Biochemist: An arginine sits between a proline and a second arginine on our target, the acid phosphatase of Mycobacterium tuberculosis. How does the starting nanobody meet that patch?

The target sequence: MGVRNHRLLLLRHGETAWSTLGRHTGGTEVELTDTGRTQAELAGQLLGELELDDPIVICSPRRRTLDTAKLAGLTVNEVTGLLAEWDYGSYEGLTTPQIRESEPDWLVWTHGCPAGESVAQVNDRADSAVALALEHMSSRDVLFVSHGHFSRAVITRWVQLPLAEGSRFAMPTASIGICGFEHGVRQLAVLGLTGHPQPIAAG

The starting nanobody: EVQLVESGGGLVQPGRSLTLSCAASGFTFGDYSVGWYRQAPGKQRELVAAIVGDATVYADSVKGRFTISRDNAKNSIYLQMNSLRPEDTALYYCAAFGSSPNGRNYWGQGTQVTVSS

Predicted structure:
């Protein structure tokens, strides 16, 4: 009998007006753009080609992630705040240049967010998300429908790197990341899979 | 003690309607996203309908037939189910889910809906 290694897949929600502007979007409900809706539909086609094994779909509670899952043709099995975006606190709605007016050299990965989540808090939450995924992966593939920073945090903790190294992974809107195993070693097998070209942000 | 209590389930013929209700005690729905899930025998639980902020989300299998609503004055949510089909047979749960990273989810015990001739 063959033992199948199951996968953790991550889907970032589709484009929003705030994602195109570089505005940090945590708890604020911002809907998908028309492009974001098309992106979500294409992501669904890609997911269909991956031949997922009896997947469980777990979604962040934001409208943009629920709409992405619906447009991707997914049946959502669970909704949980565990998969919510980084809580940006006082920096909600701001761009990195705006934040750097008062906090030079700011990066979320090293500085966290006042009145929001610290780096340590997101590290722990990402570890909890990895643990949740591992519980299900004994019997099925797991798909998280989540956000840009939090998906990168989960990937970072999947591969057992310090959370600050999350800055090194790019995750375009509506892209798919795939976490798996090789010879018992947790591995990032695919990052940035999309059905459409998407520029990587210039920084 | 937080409790969510569903009611309104039962046996109905295909094509008929039911209204499910869910009343909360021990907390107030007003600050939560709310939803209805269902679980058919041998299947995973699935989201049927949700209210998130001022928007509603429906599973494709029920869109146009089911309507979720919330009555904050009665601290209750509802699922109006029209044009019921045998594949709608399931145990139906109401839920409230916190949208913050530390938010808790609360679940009812479920009410059975059976659609058969």
């Amino acid at each position: 009998m063959g033992v199948r290694n199951h996968r953790l897949l991550l889907l970032r929600h589709g484009e929003t007006a705030w994602s195109t502007l570089g505005r940090h979007t945590g708890g604020t409900e911002v809907e998908l753009t028309d492009t974001g809706r098309t992106q979500a539909e294409l992501a669904g086609q890609l997911l269909g080609e991956l031949e997922l094994d009896d997947p469980i779909v777990i979604c962040s509670p934001r409208r943009r992630t629920l709409d992405t899952a619906k447009l991707a043709g997914l049946t959502v099995n669970e909704v949980t705040g565990l998969l919510a975006e980084w809580d940006y606190g006082s920096y909600e709605g701001l761009t990195t240049p705006q934040i750097r007016e008062s906090e030079p050299d700011w990066l979320v990965w090293t500085h966290g967010c006042p009145a929001g989540e610290s780096v340590a808090q997101v590290n722990d939450r990402a570890d909890s998300a990895v643990a949740l995924a591992l519980e299900h992966m004994s019997s099925r593939d797991v798909l998280f429908v989540s956000h840009g920073h939090f998906s990168r945090a989960v990937i970072t903790r999947w591969v057992q790197l310090p959370l600050a190294e999350g800055s090194r992974f790019a995750m375009p809107t509506a892209s798919i990341g795939i976490c798996g195993f090789e010879h018992g070693v947790r591995q990032l097998a695919v990052l940035g899979l999309t059905g459409h070209p998407q520029p990587i942000a210039a920084g | 003690e937080v409790q969510l209590v569903e009611s309104g389930g039962g046996l109905v013929q295909p094509g008929r309607s039911l209204t499910l209700s869910c009343a909360a005690s021990g907390f107030t729905f007003g600050d939560y996203s709310v939803g209805w899930y269902r679980q058919a025998p041998g299947k995973q639980r699935e989201l049927v309908a949700a209210i998130v902020g001022d928007a509603t989300v429906y599973a494709d299998s029920v869109k146009g037939r089911f309507t979720i609503s919330r009555d904050n004055a009665k601290n209750s949510i509802y699922l109006q189910m029209n044009s019921l089909r045998p594949e709608d047979t399931a145990l139906y749960y109401c839920a409230a889910f916190g949208s913050s990273p530390n938010g808790r989810n609360y679940w009812g015990q479920g009410t059975q809906v059976t659609v058969s001739s």

Structural biologist: Every structure and binding effect here is computed, not measured. Numbering runs sequentially along each chain, without an antibody scheme. That arginine, target R62, hydrogen-bonds to the backbone of binder S99 in CDR3. Binder F97 rests on target P61 and V79, CDR2 covers target R63 and L66, and framework residues 44 to 47 lie along target residues 75 to 78.

Biochemist: Is binding lower or higher after F29L/S100D?

Structural biologist: Far lower, the prediction says, so the start remains the running best. Position 29 in CDR1 has no lasting target contact either way. S100 grazes target G81, and aspartate only grazes G81 and R62. Binder V52 gains contact with target L66, but binder R45 loses its salt bridge to target E78. Neither mutation's own contacts explain so large a drop.

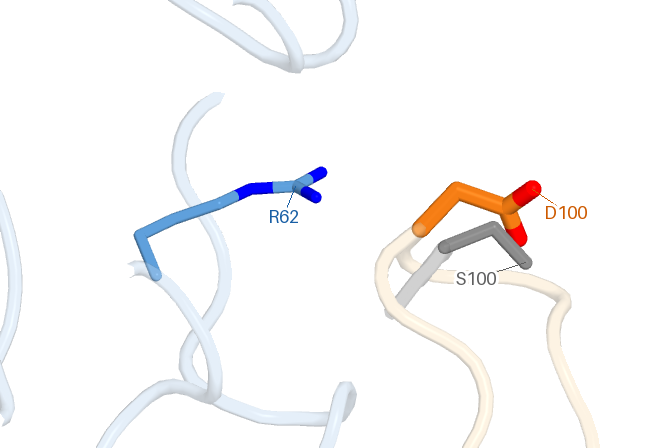
S100D beside target R62, with the old side chain gray, the new one orange and the target blue. In every panel, a dashed line is a polar contact in that particular model; the discussion ignores those that don't recur across predictions.

Biochemist: Is A55D/S100E/P101V bad news for binding?

Structural biologist: Yes, it's predicted to be very bad news, and it is dropped. Beforehand, binder A55 rests on target R63, and P101 on target A84, D87, E117 and R125. The variant cannot be placed reliably, so its contacts are unknown and no single mutation takes the blame.

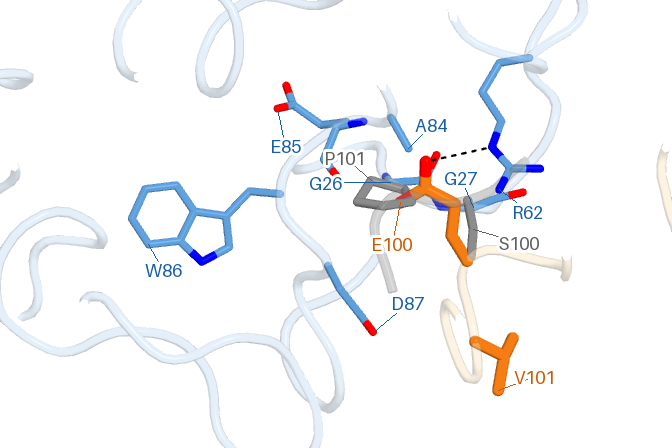
S100E/P101V, with the old binder laid onto the new pose, near target G26, G27, R62 and A84 to D87.

Biochemist: Does S99D/N102R weaken the interaction?

Structural biologist: No, the modelled interaction tightens, making this the running best. D99 trades serine's backbone hydrogen bond for packing and a salt bridge with target R62. N102 has no stable partner, while R102 brushes target D87, G116 and E117. Both charges plausibly suit their neighbours, though this variant cannot separate them.

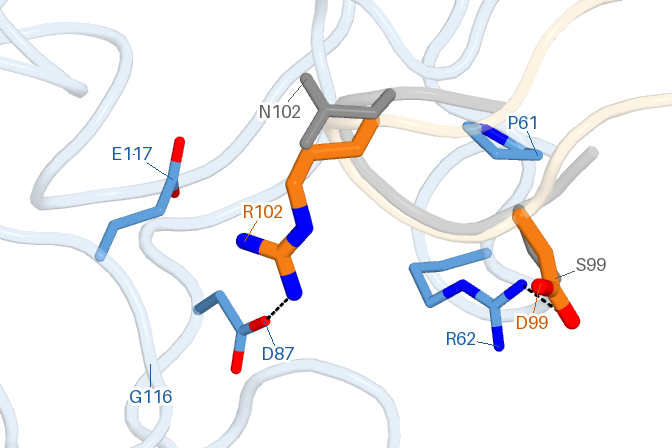
S99D/N102R with target P61, R62, D87, G116 and E117.

Biochemist: Is A55G/G98S/S100T harmful or helpful?

Structural biologist: Helpful, by the computation, and all three carry forward. The contacts don't show why. Glycine gives up most of alanine's contact with target R63, positions 98 and 100 still only skim target G81, and binder P101 comes off target D87.

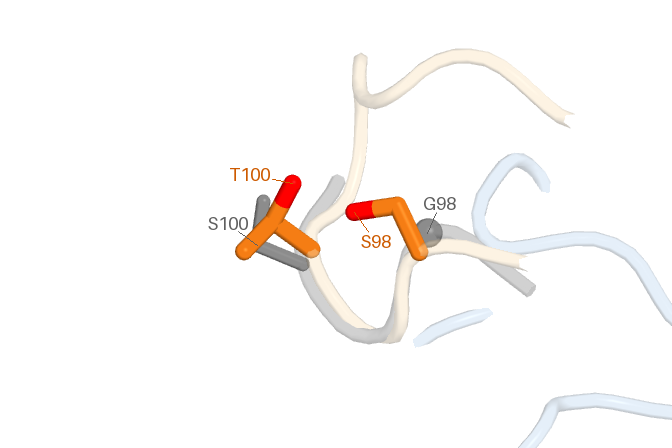
G98S/S100T, with no target residue close enough to draw.

Biochemist: Does binding end up lower or higher with V57T/P101S?

Structural biologist: Slightly lower in the prediction, so the running best stands. Polar T57 in CDR2 loosens valine's packing on target R63. S101 stays against target R125 and swaps packing on E117 for a hydrogen bond. Binder R102 gains a salt bridge to target D87, but the new polar contacts may not quite repay the lost packing.

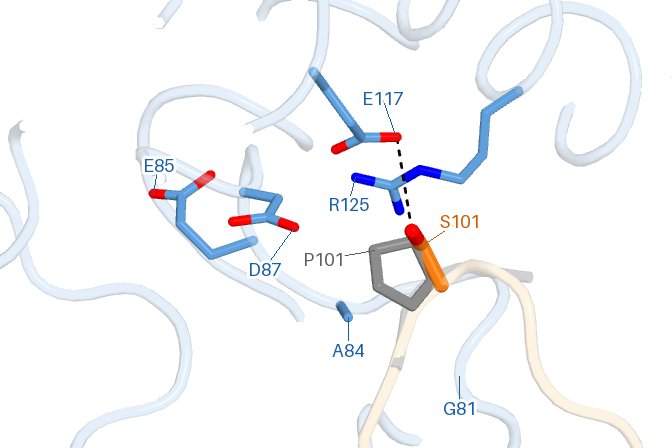
P101S among target G81, A84, E85, D87, E117 and R125.

Biochemist: Would G55A/D99S/R102N be bad news?

Structural biologist: Yes, predicted binding falls sharply, so these reversions are discarded. A55 regains target R63, but S99 keeps only a backbone hydrogen bond to target R62, where aspartate has a salt bridge and packs against P61 and R62. N102 loses arginine's bond to the target Q121 backbone. Framework Y37 and Q44 also lose hydrogen bonds to the target backbone, suggesting that the disturbance spreads.

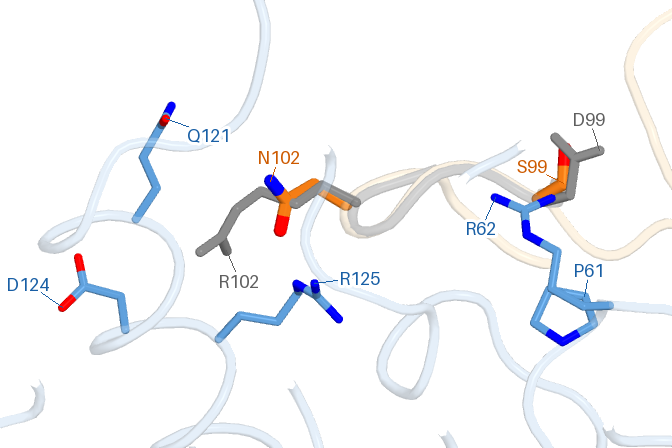
D99S/R102N with target P61, R62, Q121, D124 and R125.

Biochemist: Does Y58Q loosen the interaction?

Structural biologist: No, the computed interaction is essentially unaffected, and Y58 stays. Either residue at this CDR2 position hydrogen-bonds to target K70 through its own backbone, which is probably why the side chain matters little.

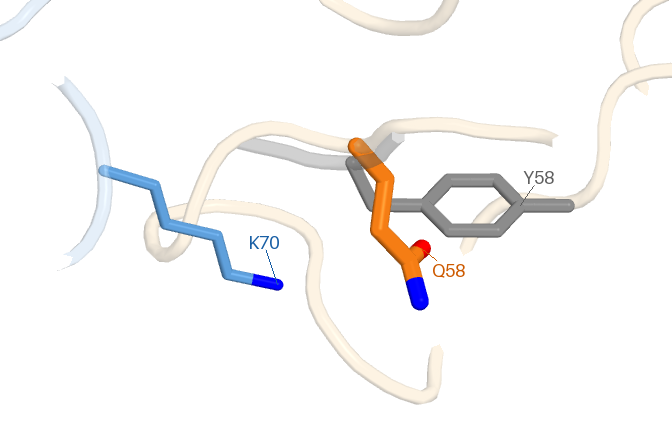
Y58Q beside target K70.

Biochemist: Does S33T/V57I harm or help?

Structural biologist: It harms predicted binding and isn't kept. Unlike serine, T33 in CDR1 reaches target P61, packing there and bonding to its backbone. I57 adds target L66 to valine's contact with R63. However, binder D99 stops packing on target R62, and binder Q44 on target I56 and N77. Perhaps the extra bulk shifts how the nanobody sits.

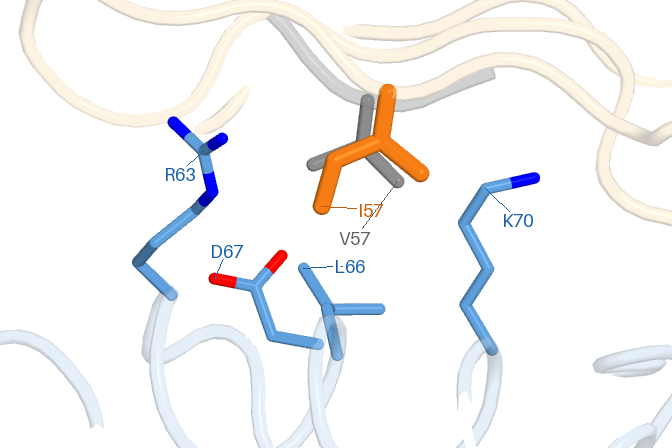
V57I with target R63, L66, D67 and K70.

Biochemist: Is binding lower or higher after P101Q?

Structural biologist: Neither; it is predicted to be essentially the same, so proline remains. Glutamine keeps the packing on target E117 and R125, adds A84 and D87, and bonds to the E85 backbone. Ordering a flexible side chain may cost what those contacts earn.

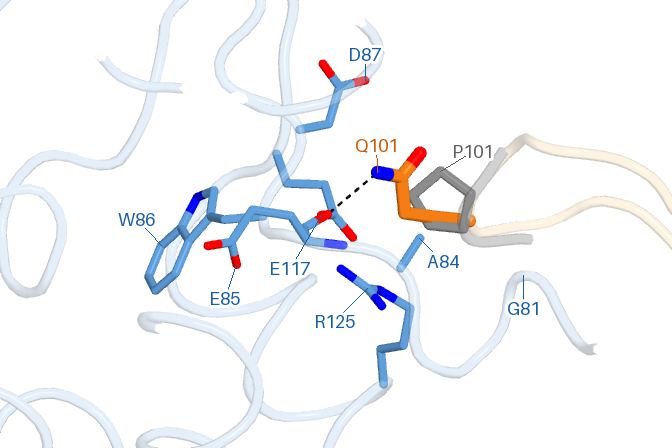
P101Q among target G81, A84 to D87, E117 and R125.

Biochemist: Is S33G/T56P bad news for the nanobody?

Structural biologist: No, it's good news in the model, and becomes the running best. Position 33 has no persistent contact before or after, and position 56 still just grazes target R63. Yet the backbone of neighbouring G55 now hydrogen-bonds to R63. Proline may stiffen CDR2 in a useful shape, or glycine may give it room to settle.

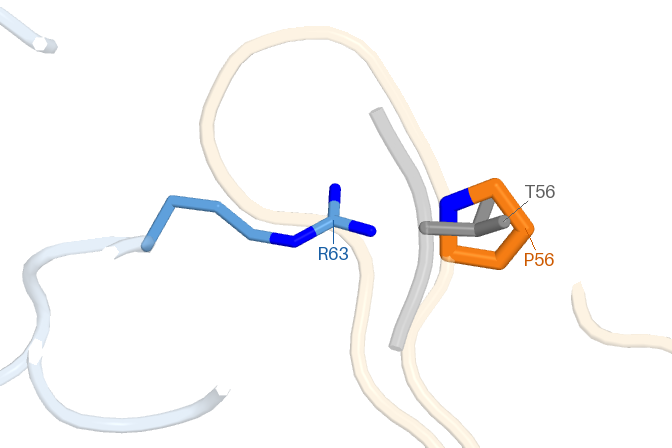
T56P beside target R63.

Biochemist: Does D99T weaken the interaction?

Structural biologist: No, it is predicted to tighten slightly, and T99 joins the running best. The salt bridge and packing with target R62 go, while the backbone hydrogen bond survives. Threonine settles against target P61, and binder V52 picks up R62. Compact packing can apparently replace the charge pair.

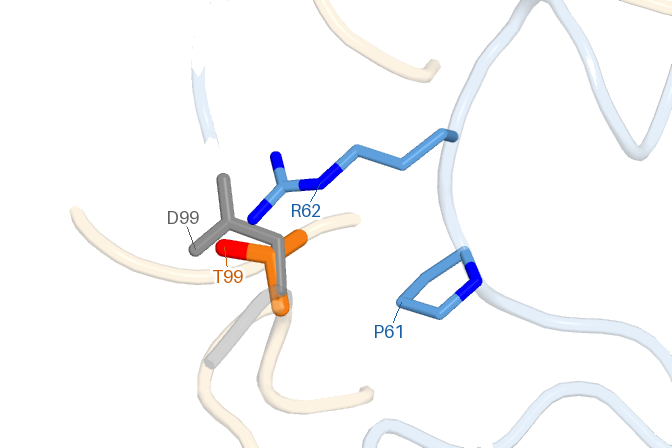
D99T with target P61 and R62.

Biochemist: Is G55A/R102N harmful or helpful?

Structural biologist: Neither, according to the prediction, so the running best is unchanged. A55 preserves the backbone bond to target R63. N102 lets go of target Q121, while binder T99 rearranges against target R62. This hints that D99S drives the loss in G55A/D99S/R102N, although the surrounding sequence now differs.

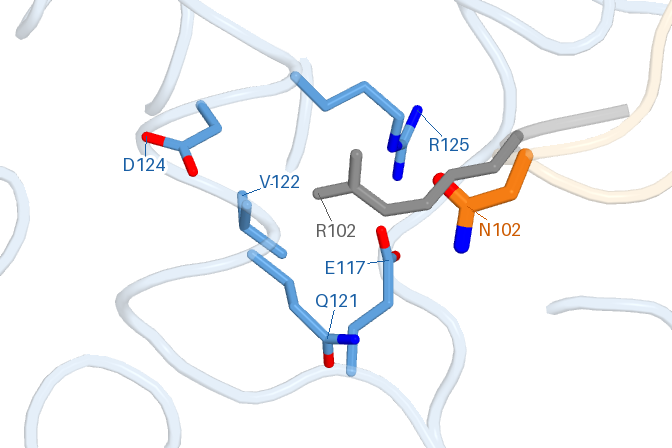
R102N near target E117, Q121, V122, D124 and R125.

Biochemist: And after G55E/P101N, is binding lower or higher?

Structural biologist: Lower, as computed, so neither is retained. E55 keeps the backbone bond to target R63 without forming a salt bridge. N101, like serine earlier, exchanges packing on target E117 for a hydrogen bond, and binder R102 moves from target Q121 to D87 and G116. The resemblance suggests that packing on E117 is useful, but both variants carry a second mutation.

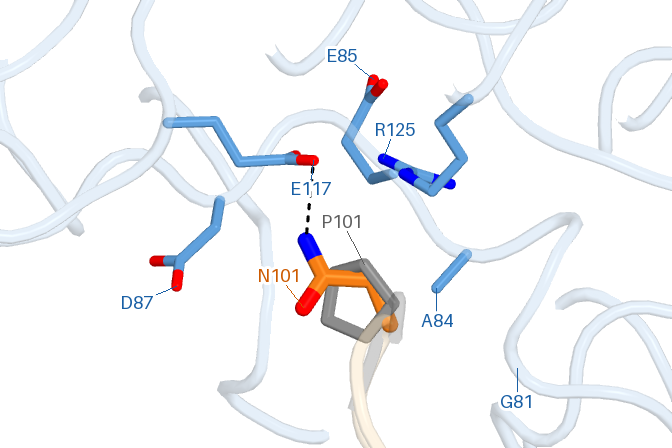
P101N among target G81, A84, E85, D87, E117 and R125.

Biochemist: Does V52Y/T99I weaken the interaction?

Structural biologist: Yes, the modelled interaction weakens greatly, and the variant is set aside. V52 nestles against target R62, R63 and L66, whereas tyrosine hydrogen-bonds to E29 and R62 and lies against E29 and P61. I99 keeps its backbone bond but loses target P61. Binder G55 loses its bond to target R63, and binder Y58 and D60 lose theirs to target K70. The larger side chains probably lever CDR2 off that helix.

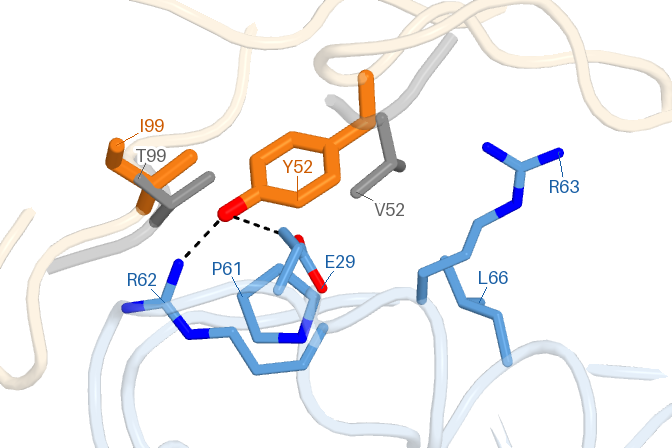
V52Y/T99I with target E29, P61, R62, R63 and L66.

Biochemist: Which design is best overall?

Structural biologist: The one carrying S33G/A55G/T56P/G98S/S99T/S100T/N102R. It is predicted to bind far better than the start, and its interface is modelled with confidence.

Its sequence: EVQLVESGGGLVQPGRSLTLSCAASGFTFGDYGVGWYRQAPGKQRELVAAIVGDGPVYADSVKGRFTISRDNAKNSIYLQMNSLRPEDTALYYCAAFSTTPRGRNYWGQGTQVTVSS

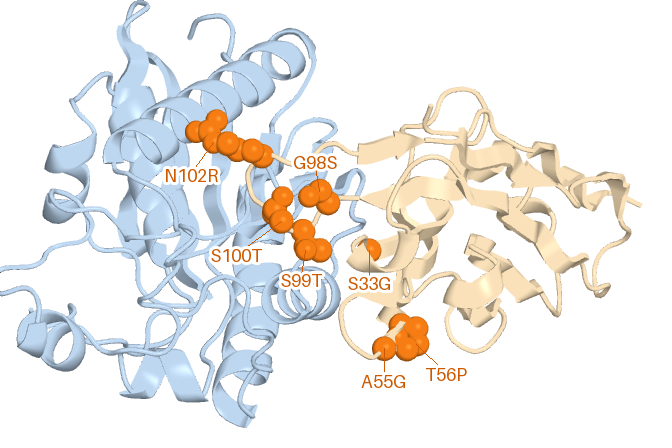
The whole final complex, with the target pale blue, the binder pale orange and side chains that differ from the start as orange spheres.

Biochemist: So what does this target want from a binder?

Structural biologist: The predictions favor a framework fastened along target residues 75 to 79, with binder Y37, R45 and L47 hydrogen-bonded to target V79, N77 and V76. Binder Q44 holds target P55 and R140, and binder D60 pairs with target K70. From CDR3, F97 supplies an aromatic face to target P61 and V79, and N105 bonds to the V79 backbone. None of these is varied, so their importance is inferred from contacts.

In the binder's loops, the predictions favor a compact fit: valines at 52 and 57 against the target's R63 helix, glycine at 33 together with proline at 56, and a small residue at 55. Position 99 suits threonine or, nearly as well, aspartate against target P61 and R62, while 101 suits proline or glutamine against target E117 and R125. Positions 58 and 102 look more tolerant.

They disfavor extra bulk at 33, 52, 57 and 99, acids at 55 and 100, and serine, asparagine or valine at 101, though all those warnings come from combined mutations. A new local contact seems to be worth little when it unseats the rest of the interface.